Target, a biliverdin-producing heme oxygenase from Pseudomonadaceae: MTPQTNDRTGISPALAALRAATHALHADLDSRSPLTAALTRADYLDHAARVLGWMRPLEQALWPLWPDADDAALRRGKSRWLEDDLRAGAHAEEPMADCPWVPKPSCLAEAFGIAYVAEGATLGGRVLYKRLKTSLDPLPLRWLQGYGEHTGERWGSFQRLLAEHVSTAEDIALAQQAAVQAFTSFRDWVIDATPDRAGQA

Starting nanobody: EVQLVESGGGLVQAGGSLGLSCSASGLPFFALAAGWYRQAPGKQREFVARIFSPSDTDYADTVKGRFTISRDNAKNTVYLQMNSLKPEDTAVYYCSSFGLFGEEYWGQGTLVTVSS

Here is the predicted structure of the unmutated complex.
């Protein structure tokens, strides 16, 4: 009997389904990301520039659909965090193009699937910050800092909103598909560095 | 494909010691965090220890001073040294790691039985 609750002690059906649908993509990204290896400040900044190209159109499409404008205001701005890091590191001025195939949500369930990816990365980034802050000093690593001390709290509140708004089998399937598309676009743009779909690398 | 494989479990008498290890493939263990959880029969899985860096470790109150988590980055392996074992430490011990997008990875577990 699955609990029918937004309880902090249980995993909602939506969260369980999102994890199941994206497990292989998580494993692929965790095994191939430059952030999981020893890296230089230049390596971090190059990676952050690619992530910005993905994050900027994702946030532009995502937050207008969010169910609570005040909550969206707390969560938006990941693109600015990346820009802050690039500025602090004096990264080359070449503008990073936006990823042209970031999914655009057409409904709230899809918005939650996409947000699952962005909010998960923020949670993972905070843990990674602890590992990298000394070795990449003096870079501020603003993107990895996430919500600072509130990162766990914001992940918890995301999970409650997810359970509240994505509860039917139909909505769960839509969220799963959107999350898979978001991860796939990240892999293709950031990890594989694909310039466009016409270019066969 | 990420794989976490625990070893070192077995039967030990109360007051004894046992060392567990967890080898990872497909995932660099030192990238984020690694840890140990345990599950006694009929109980929920509970936190035991976690390591972020050599100087940043976390322990459940019930194991502090008796258990030590460590890792060897060259071998991509994390360890749990368990001393002064008690019958209530009997459980299946699971190795875990944490991913870049918040995914949790788990091993299959290794049984530790502490006899009185």
């Amino acid at each position: 009997m699955t609990p029918q609750t937004n309880d902090r002690t249980g995993i909602s059906p939506a969260l369980a389904a999102l994890r199941a649908a994206t497990h292989a993509l998580h494993a692929d990204l965790d095994s191939r990301s430059p952030l999981t290896a020893a890296l230089t400040r230049a390596d971090y900044l190059d990676h952050a520039a690619r992530v910005l190209g993905w994050m900027r159109p994702l946030e532009q499409a995502l937050w207008p659909l969010w169910p609570d404008a005040d909550d969206a205001a707390l969560r938006r701005g990941k693109s600015r965090w990346l820009e802050d890091d690039l500025r602090a590191g004096a990264h080359a001025e070449e503008p990073m193009a936006d990823c042209p195939w970031v999914p655009k949500p057409s409904c709230l369930a899809e918005a939650f699937g996409i947000a699952y990816v962005a909010e998960g990365a923020t949670l993972g980034g905070r843990v990674l910050y602890k590992r990298l802050k000394t070795s990449l000093d003096p870079l501020p690593l603003r993107w990895l800092q996430g919500y600072g001390e509130h990162t766990g709290e914001r992940w918890g509140s995301f999970q409650r909103l997810l359970a509240e708004h994505v509860s039917t089998a139909e909505d769960i399937a839509l969220a799963q598909q959107a999350a898979v598309q978001a991860f796939t676009s990240f892999r293709d743009w950031v990890i594989d560095a694909t310039p466009d779909r016409a270019g066969q690398a | 494909e990420v794989q976490l494989v625990e070893s070192g479990g077995g039967l030990v008498q109360a007051g004894g010691s046992l060392g567990l290890s967890c080898s990872a493939s497909g995932l660099p263990f030192f990238a984020l965090a690694a840890g140990w959880y345990r599950q006694a029969p009929g109980k929920q899985r509970e936190f035991v220890a976690r390591i972020f860096s050599p100087s940043d470790t976390d322990y459940a109150d019930t194991v502090k001073g008796r258990f030590t988590i460590s890792r060897d980055n060259a071998k991509n392996t994390v360890y749990l040294q368990m001393n002064s074992l008690k019958p209530e430490d009997t459980a299946v011990y699971y190795c875990s790691s944490f991913g870049l997008f918040g995914e949790e990875y788990w091993g299959q577990g290794t049984l530790v039985t502490v006899s009185s």

The site was a mostly helical part of the target, with polar H23, H26 and D30, hydrophobic L29, V117, F183 and F186, and a stretch running from L123 to R131. The nanobody met it mainly through CDR3, with help from CDR1 and CDR2. All structures and binding effects here were computed, by scoring modelled interfaces, and none were measured. Numbering is sequential along each chain, with no antibody scheme. Replacements always refer to the nanobody, and the parent sequence means the best design up to that point.

The first mutant changed L to Q at position 27 in CDR1 and F to N at position 98 in CDR3. L27 had rested against target D30, and F98 against L123 and V127. It was predicted to bind worse. Q27 hydrogen-bonded to target H23, but N98 only grazed V127, the nanobody shifted, and its A31 and E103 lost hydrogen bonds. A small polar amide was probably a poor cover for the aliphatic patch under position 98.

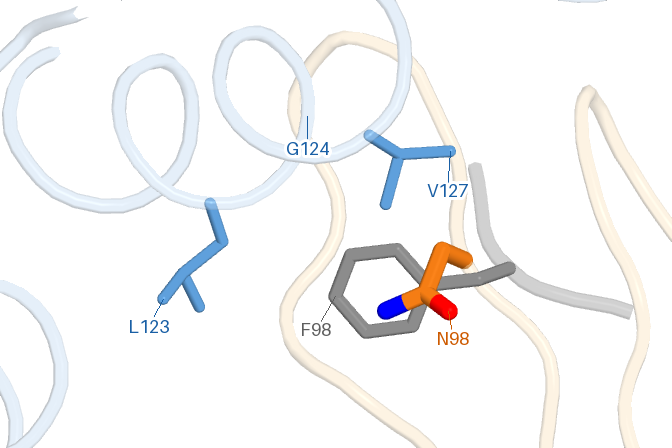
F to N at position 98 near target L123, G124 and V127, with the old side chain gray, the new one orange and target residues blue. Throughout, dashed lines are the polar contacts of just the one model drawn; the discussion ignores those that don't recur across predictions.

The next combined P to N at position 28, A to Y at position 31 and Y to H at position 105. P28 and A31 had touched target T36, the A31 backbone had bonded to R131, and Y105 had both leaned on and hydrogen-bonded to D30. This mutant was inferior by the score. Y31 spread over target T36, A37, A38 and R131, while N28 nearly let go of T36 and H105 kept only the hydrogen bond. Those packing losses may have outweighed the new contacts.

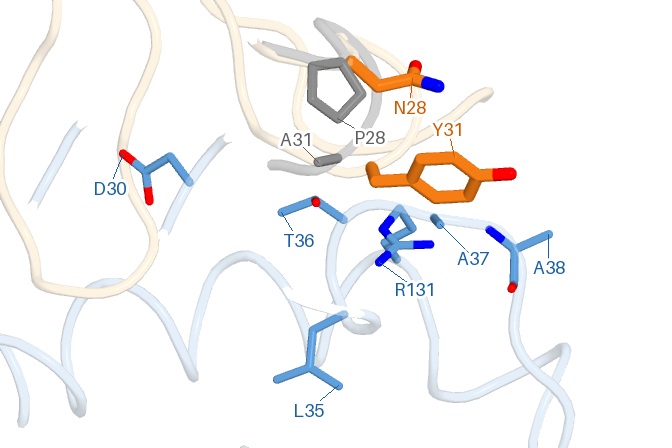
A to Y at position 31 and P to N at position 28, with target T36, A37, A38 and R131.

Another mutant had F to K at position 30, F to L at position 101 and Y to Q at position 105. F30 had only brushed target T36 and R131, and Y105 lay on D30, while F101 sat in a hydrophobic pocket of L29, V117, A121, F183 and F186. Predicted binding was far worse, and the complex could not be modelled reliably. Leucine may have underfilled the pocket, though the other replacements could also have contributed.

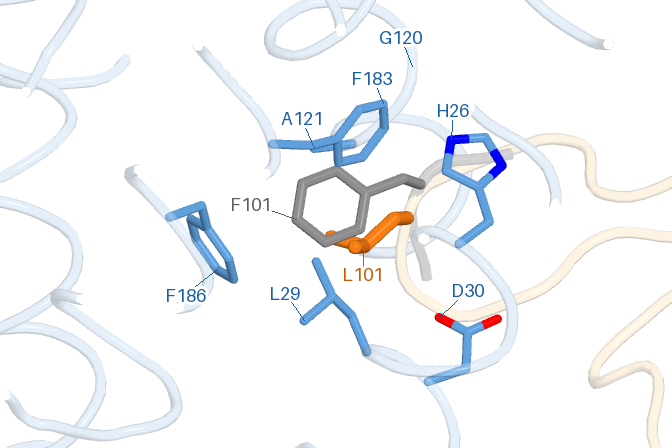
F to L at position 101 among target L29, A121, F183 and F186.

A to E at position 33 in CDR1 was paired with E to Q at position 104 in CDR3. A33 had grazed target V127, and E104 had no consistent partner. The pair was far inferior by the score and gave no dependable binding geometry. Such sparse contacts explained little, although glutamate might have been too large and polar beside V127.

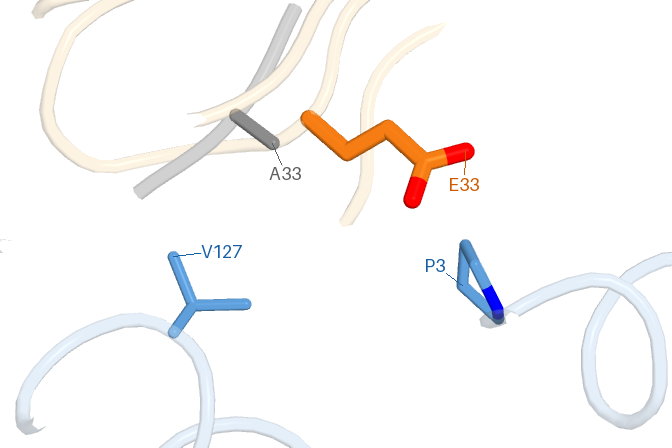
A to E at position 33 near target P3 and V127.

Then came F to Y at position 101 and Y to S at position 105, replacing the ring in the target's pocket and the ring on its D30. This mutant was predicted to bind far worse, with no convincing placement on the target. Burying a hydroxyl among nonpolar side chains can be costly, and serine has little packing surface, so either was a plausible cause.

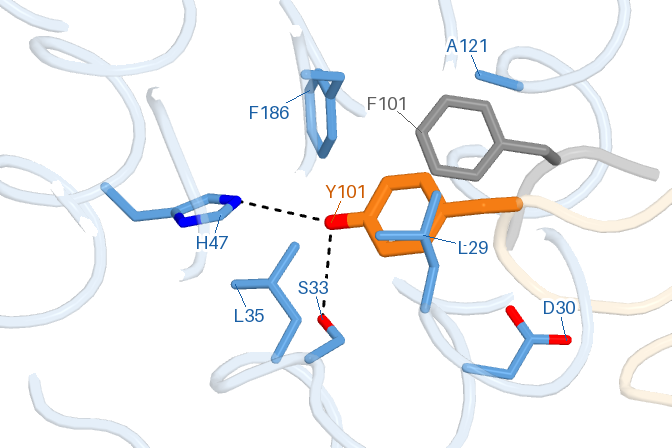
F to Y at position 101 with target L29, S33, A121 and F186.

Within CDR3, one mutant made L to H at position 100, G to L at position 102 and E to H at position 103. L100 had touched target D30, T36 and L128, with a backbone hydrogen bond to D30. G102 had skimmed G120 and G124, and E103 had bonded to H23 and rested on H26. By the score it was far inferior, and no trustworthy complex emerged. There may have been no room for leucine at 102, or the loop may have needed glycine's flexibility.

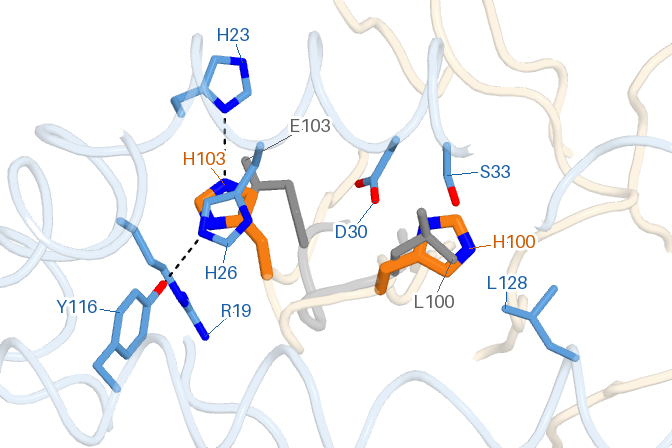
L to H at position 100 and E to H at position 103, with target H23, H26, D30 and L128.

G to A at position 26 came with L to W at position 100. G26 had just reached target S31, while L100 lay between D30, T36 and L128. The prediction was for much worse binding, again without a reliable structure. The indole was perhaps too bulky for that space, though losing a CDR1 glycine could also have mattered.

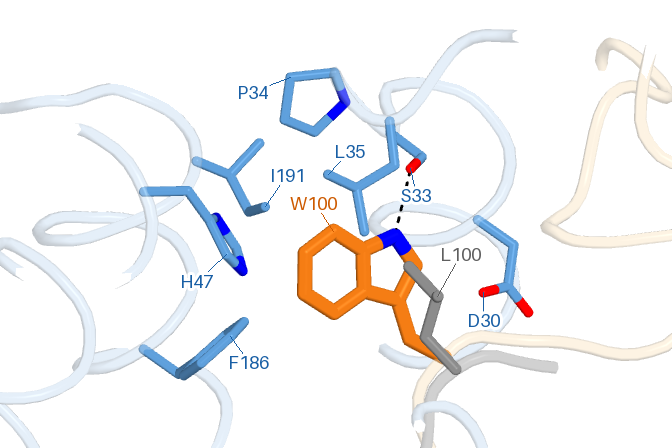
L to W at position 100 near target D30, S33, P34 and L35.

The following mutant carried P to D at position 54 in CDR2, F to L at position 98 and E to Y at position 103. P54 had no regular contact, F98 covered target L123 and V127, and E103 met H23 and H26. It was predicted to bind better and became the parent sequence, with all three replacements kept. Y103 lay against target R19, H23 and H26, and the backbone of nanobody E104 gained a hydrogen bond to R19. D54 still had no steady partner, L98 touched its patch only lightly, and A31 lost its bond to R131. Aromatic rings pack well against histidine and arginine, making Y103 the likeliest contributor, although it was never tested alone.

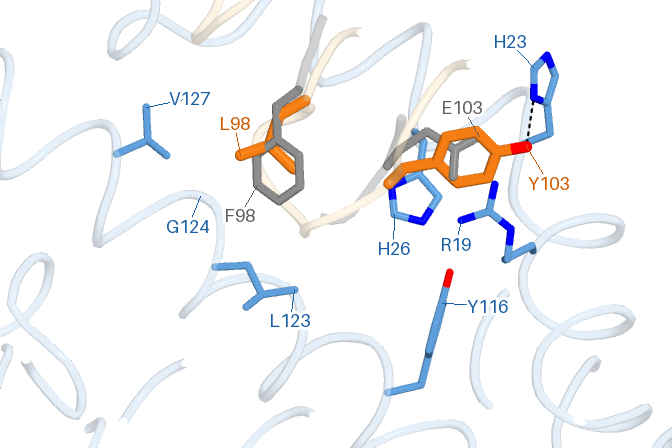
E to Y at position 103 and F to L at position 98, with target R19, H23, H26, L123 and V127.

On that background came P to D at position 28, F to R at position 52 and Y to R at position 103. P28 now barely reached target D30, F52 had no lasting contact, and Y103 lay on R19, H23 and H26. The result was far inferior by the score and could not be placed with confidence. Charge repulsion was a reasonable suspect, with arginine introduced near target R19 and aspartate near D30.

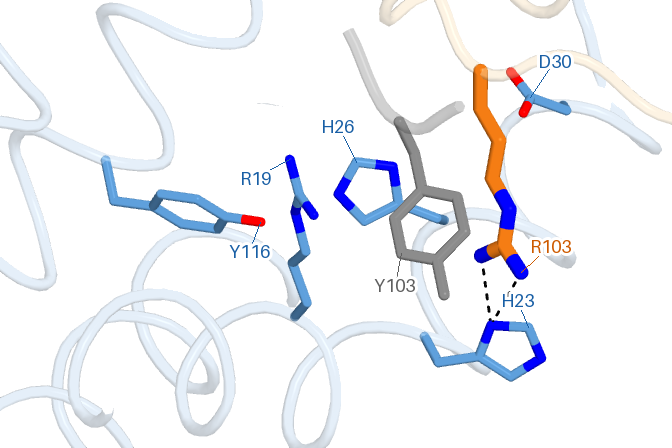
Y to R at position 103 beside target R19, H23 and H26.

L to F at position 98 restored the original residue over target L123 and V127, and was joined by F to S at position 101, in the pocket. This mutant was predicted to bind much worse. The nanobody moved, and F98 found no stable contact. S101 hydrogen-bonded to target H26 and D30, but of the pocket residues it touched only L29. Polar bonds apparently could not make up for the buried ring.

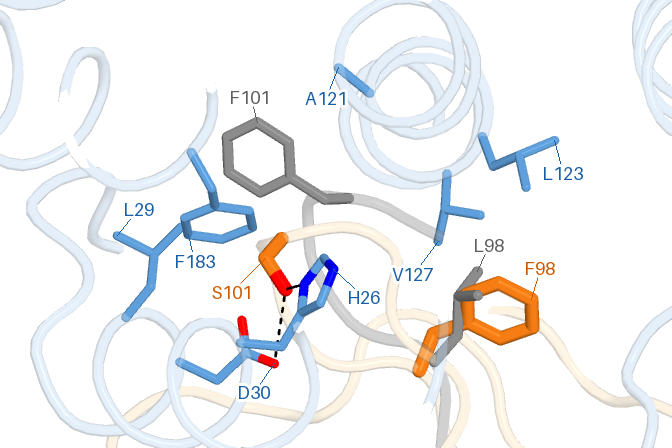
F to S at position 101 and L to F at position 98, with target H26, L29, D30, L123 and V127.

Next were S to D at position 53, L to I at position 100 and F to Y at position 101. S53 had rested on target R131, L100 on D30, T36 and L128, and F101 in the pocket. Binding was predicted to be worse, even though D53 formed a salt bridge with R131. I100 traded T36 and L128 for S33 and L35. Y101 hydrogen-bonded to S33 and stopped packing against V117, A121 and F183, and the backbone bond between nanobody G102 and target G120 was lost. The hydroxyl may have drawn the ring away from its nonpolar seat.

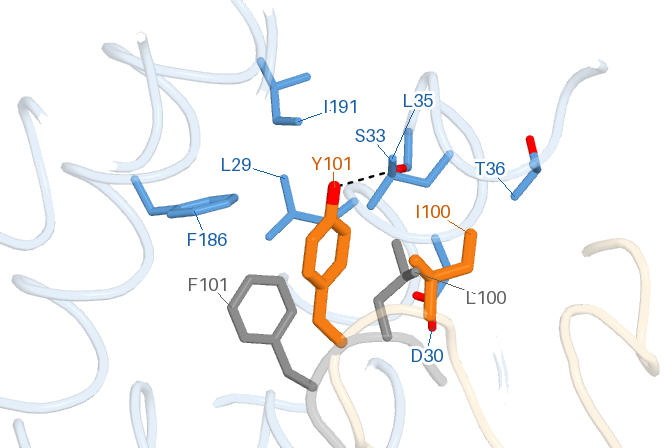
F to Y at position 101 and L to I at position 100, with target L29, D30, S33, L35 and F186.

S to G at position 53 was combined with L to Y at position 98, changing the serine on target R131 and the leucine near L123 and V127. The score rated this mutant inferior. Y98 packed more fully on the patch, but G53 hardly touched R131, and the backbone bonds from G102 to target G120 and from E104 to R19 disappeared. Nanobody R45 also came close to the like-charged target R8. The larger ring may have nudged CDR3 out of position.

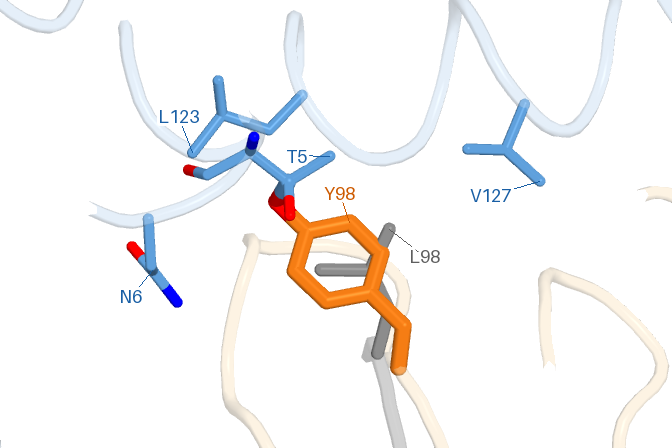
L to Y at position 98 near target L123 and V127.

A further mutant had S to Q at position 53, L to V at position 98 and F to I at position 101. The old residues had touched target R131, the edge of the L123 and V127 patch, and the pocket, respectively. It was predicted to bind far worse and yielded no credible complex. Isoleucine is hydrophobic, but it probably lacked the reach and flat shape of phenylalanine.

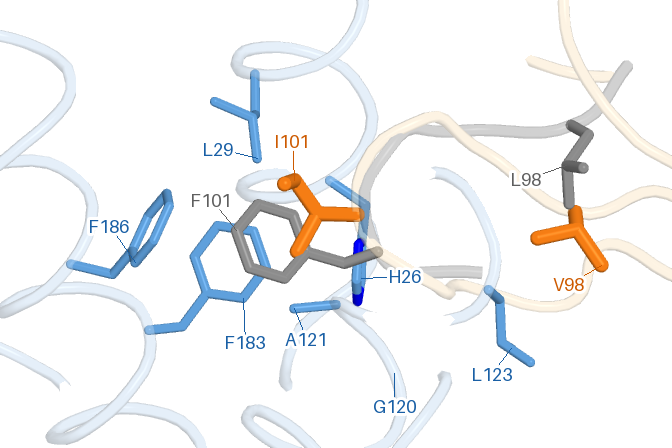
F to I at position 101 and L to V at position 98, with target L29, L123, F183 and F186.

D to Q at position 54, L to H at position 100 and Y to Q at position 103 went in together. D54 had no steady partner, L100 touched target D30, T36 and L128, and Y103 covered R19, H23 and H26. This combination was inferior by the score. In a shifted complex, H100 kept the backbone bond to D30 and packed on L35 and L128. Q103 bonded to H23 and touched H26 but left R19, as did the E104 backbone. Losing R19 probably accounted for part of the drop.

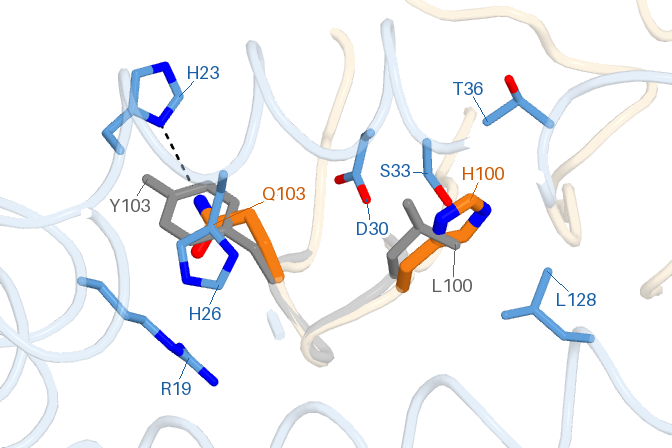
L to H at position 100 and Y to Q at position 103, with target R19, H23, H26, D30 and L128.

Another set was L to V at position 27, F to Y at position 52 and F to E at position 101. L27 had leaned on target D30, F52 had no regular contact, and F101 filled the pocket. Predicted binding was much worse, and no arrangement could be trusted. Putting a carboxylate in a hydrophobic pocket was the most likely problem.

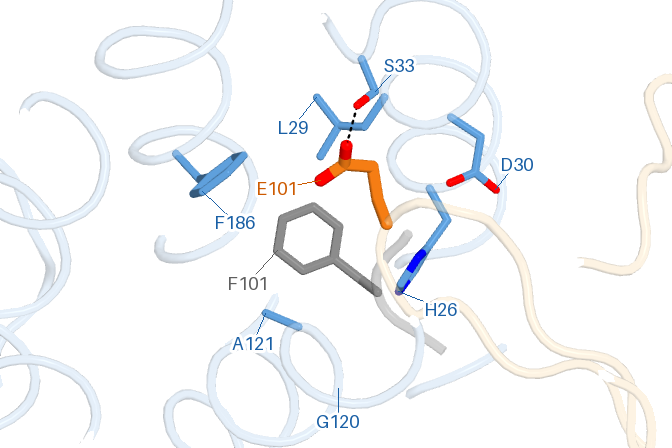
F to E at position 101 near target L29, D30, A121 and F186.

L to F at position 100 was tried with Y to F at position 105. Both old residues had packed on target D30, and Y105 had also hydrogen-bonded to D30 and the A27 backbone. The mutant was predicted to bind worse. F100 touched target D30, S33, L35 and L128, and F105 lay on H23, H26 and A27, but the hydrogen bonds at 105 were gone, along with the one from G102 to target G120. Extra nonpolar contact seemingly did not repay those losses.

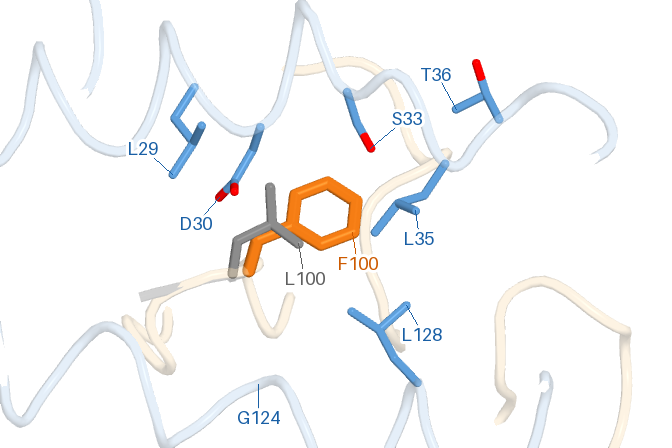
L to F at position 100 with target D30, S33, L35 and L128.

S to D at position 55 in CDR2 accompanied L to E at position 100. S55 had no consistent contact, and L100 sat against target D30, T36 and L128. This mutant was superior by the score, so both replacements passed into the parent sequence. E100 kept the backbone bond to D30 and the packing on L128, and added a salt bridge with R131. The nanobody shifted, bringing framework Q39 and R45 to target G10, while F101 left V117 and A121. D55 had no steady partner. The salt bridge plausibly outweighed repulsion from nearby D30, although neither replacement was tested separately.

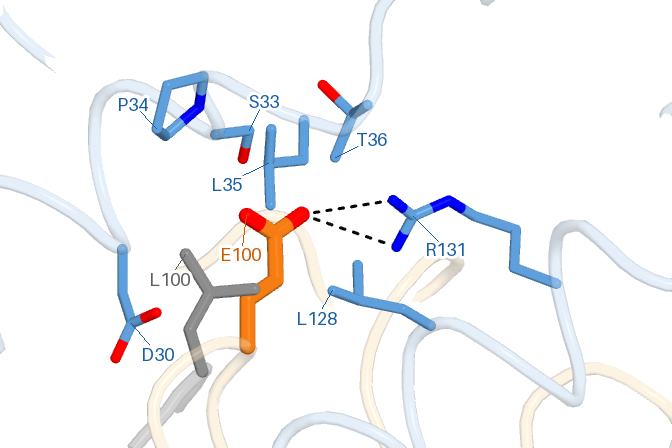
L to E at position 100 with target D30, L128 and R131.

F to I at position 52 and Y to D at position 103 were made on that parent sequence. There, F52 packed on target R126 and K130, and Y103 covered R19, H23 and H26 while bonding to the R19 backbone. The pair was predicted to bind far worse. I52 moved to V127, K130 and R131, D103 held H23 and H26 but not R19, and the framework lost its hold on G10. Removing both rings from basic side chains probably loosened the fit.

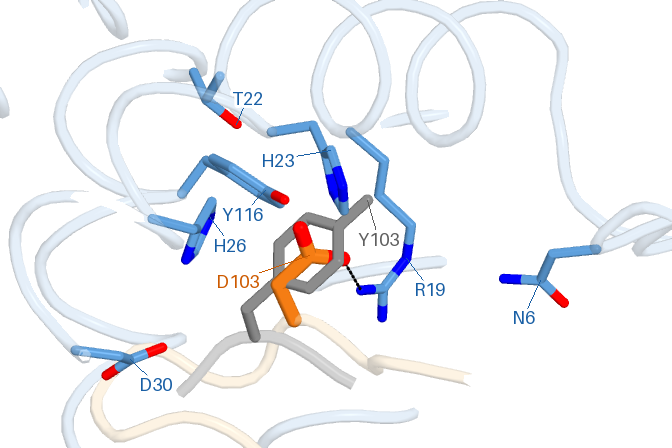
Y to D at position 103 near target R19, H23 and H26.

The best design overall was the parent sequence carrying P to D at position 54, S to D at position 55, F to L at position 98, L to E at position 100 and E to Y at position 103: EVQLVESGGGLVQAGGSLGLSCSASGLPFFALAAGWYRQAPGKQREFVARIFSDDDTDYADTVKGRFTISRDNAKNTVYLQMNSLKPEDTAVYYCSSLGEFGYEYWGQGTLVTVSS

It was predicted to bind far better than the starting nanobody, though confidence in its modelled interface was only moderate.

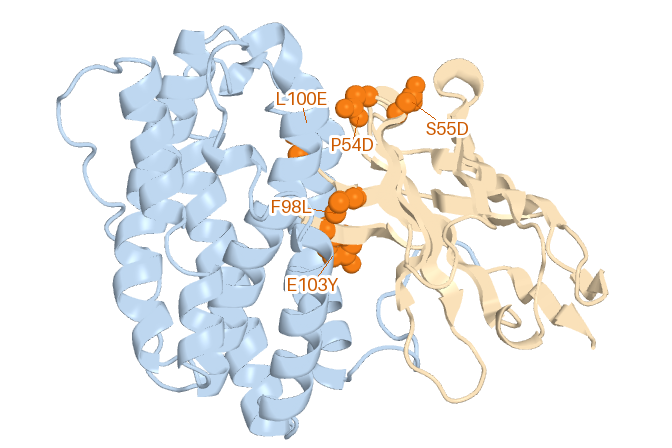
The whole final complex, with the target pale blue, the nanobody pale orange and side chains that differ from the start as orange spheres.

The predictions favored an interface carried by CDR3. They preferred phenylalanine at position 101, which in the final model lay among target L29, P34, L35, F183, F186 and I191. Tyrosine suited position 103, across R19, H23 and H26, and position 105, where it could hydrogen-bond to D30. Leucine at 98 covered L123 and V127, glutamate at 100 reached R131, and glycine was retained at 102. In CDR2, F52 packed on the target's basic stretch, while D54, D56 and D58 paired with target K133, K130 and R126, respectively.

The changes to avoid, as far as these combined replacements could show, were aliphatic, polar or charged residues at 101, and even tyrosine there, as well as larger rings at 100 and loss of either tyrosine at 103 or 105. Overall, the predictions favored a phenyl ring in the hydrophobic pocket, tyrosines along the polar helix and acidic side chains facing the target's arginines and lysines from R126 to K133.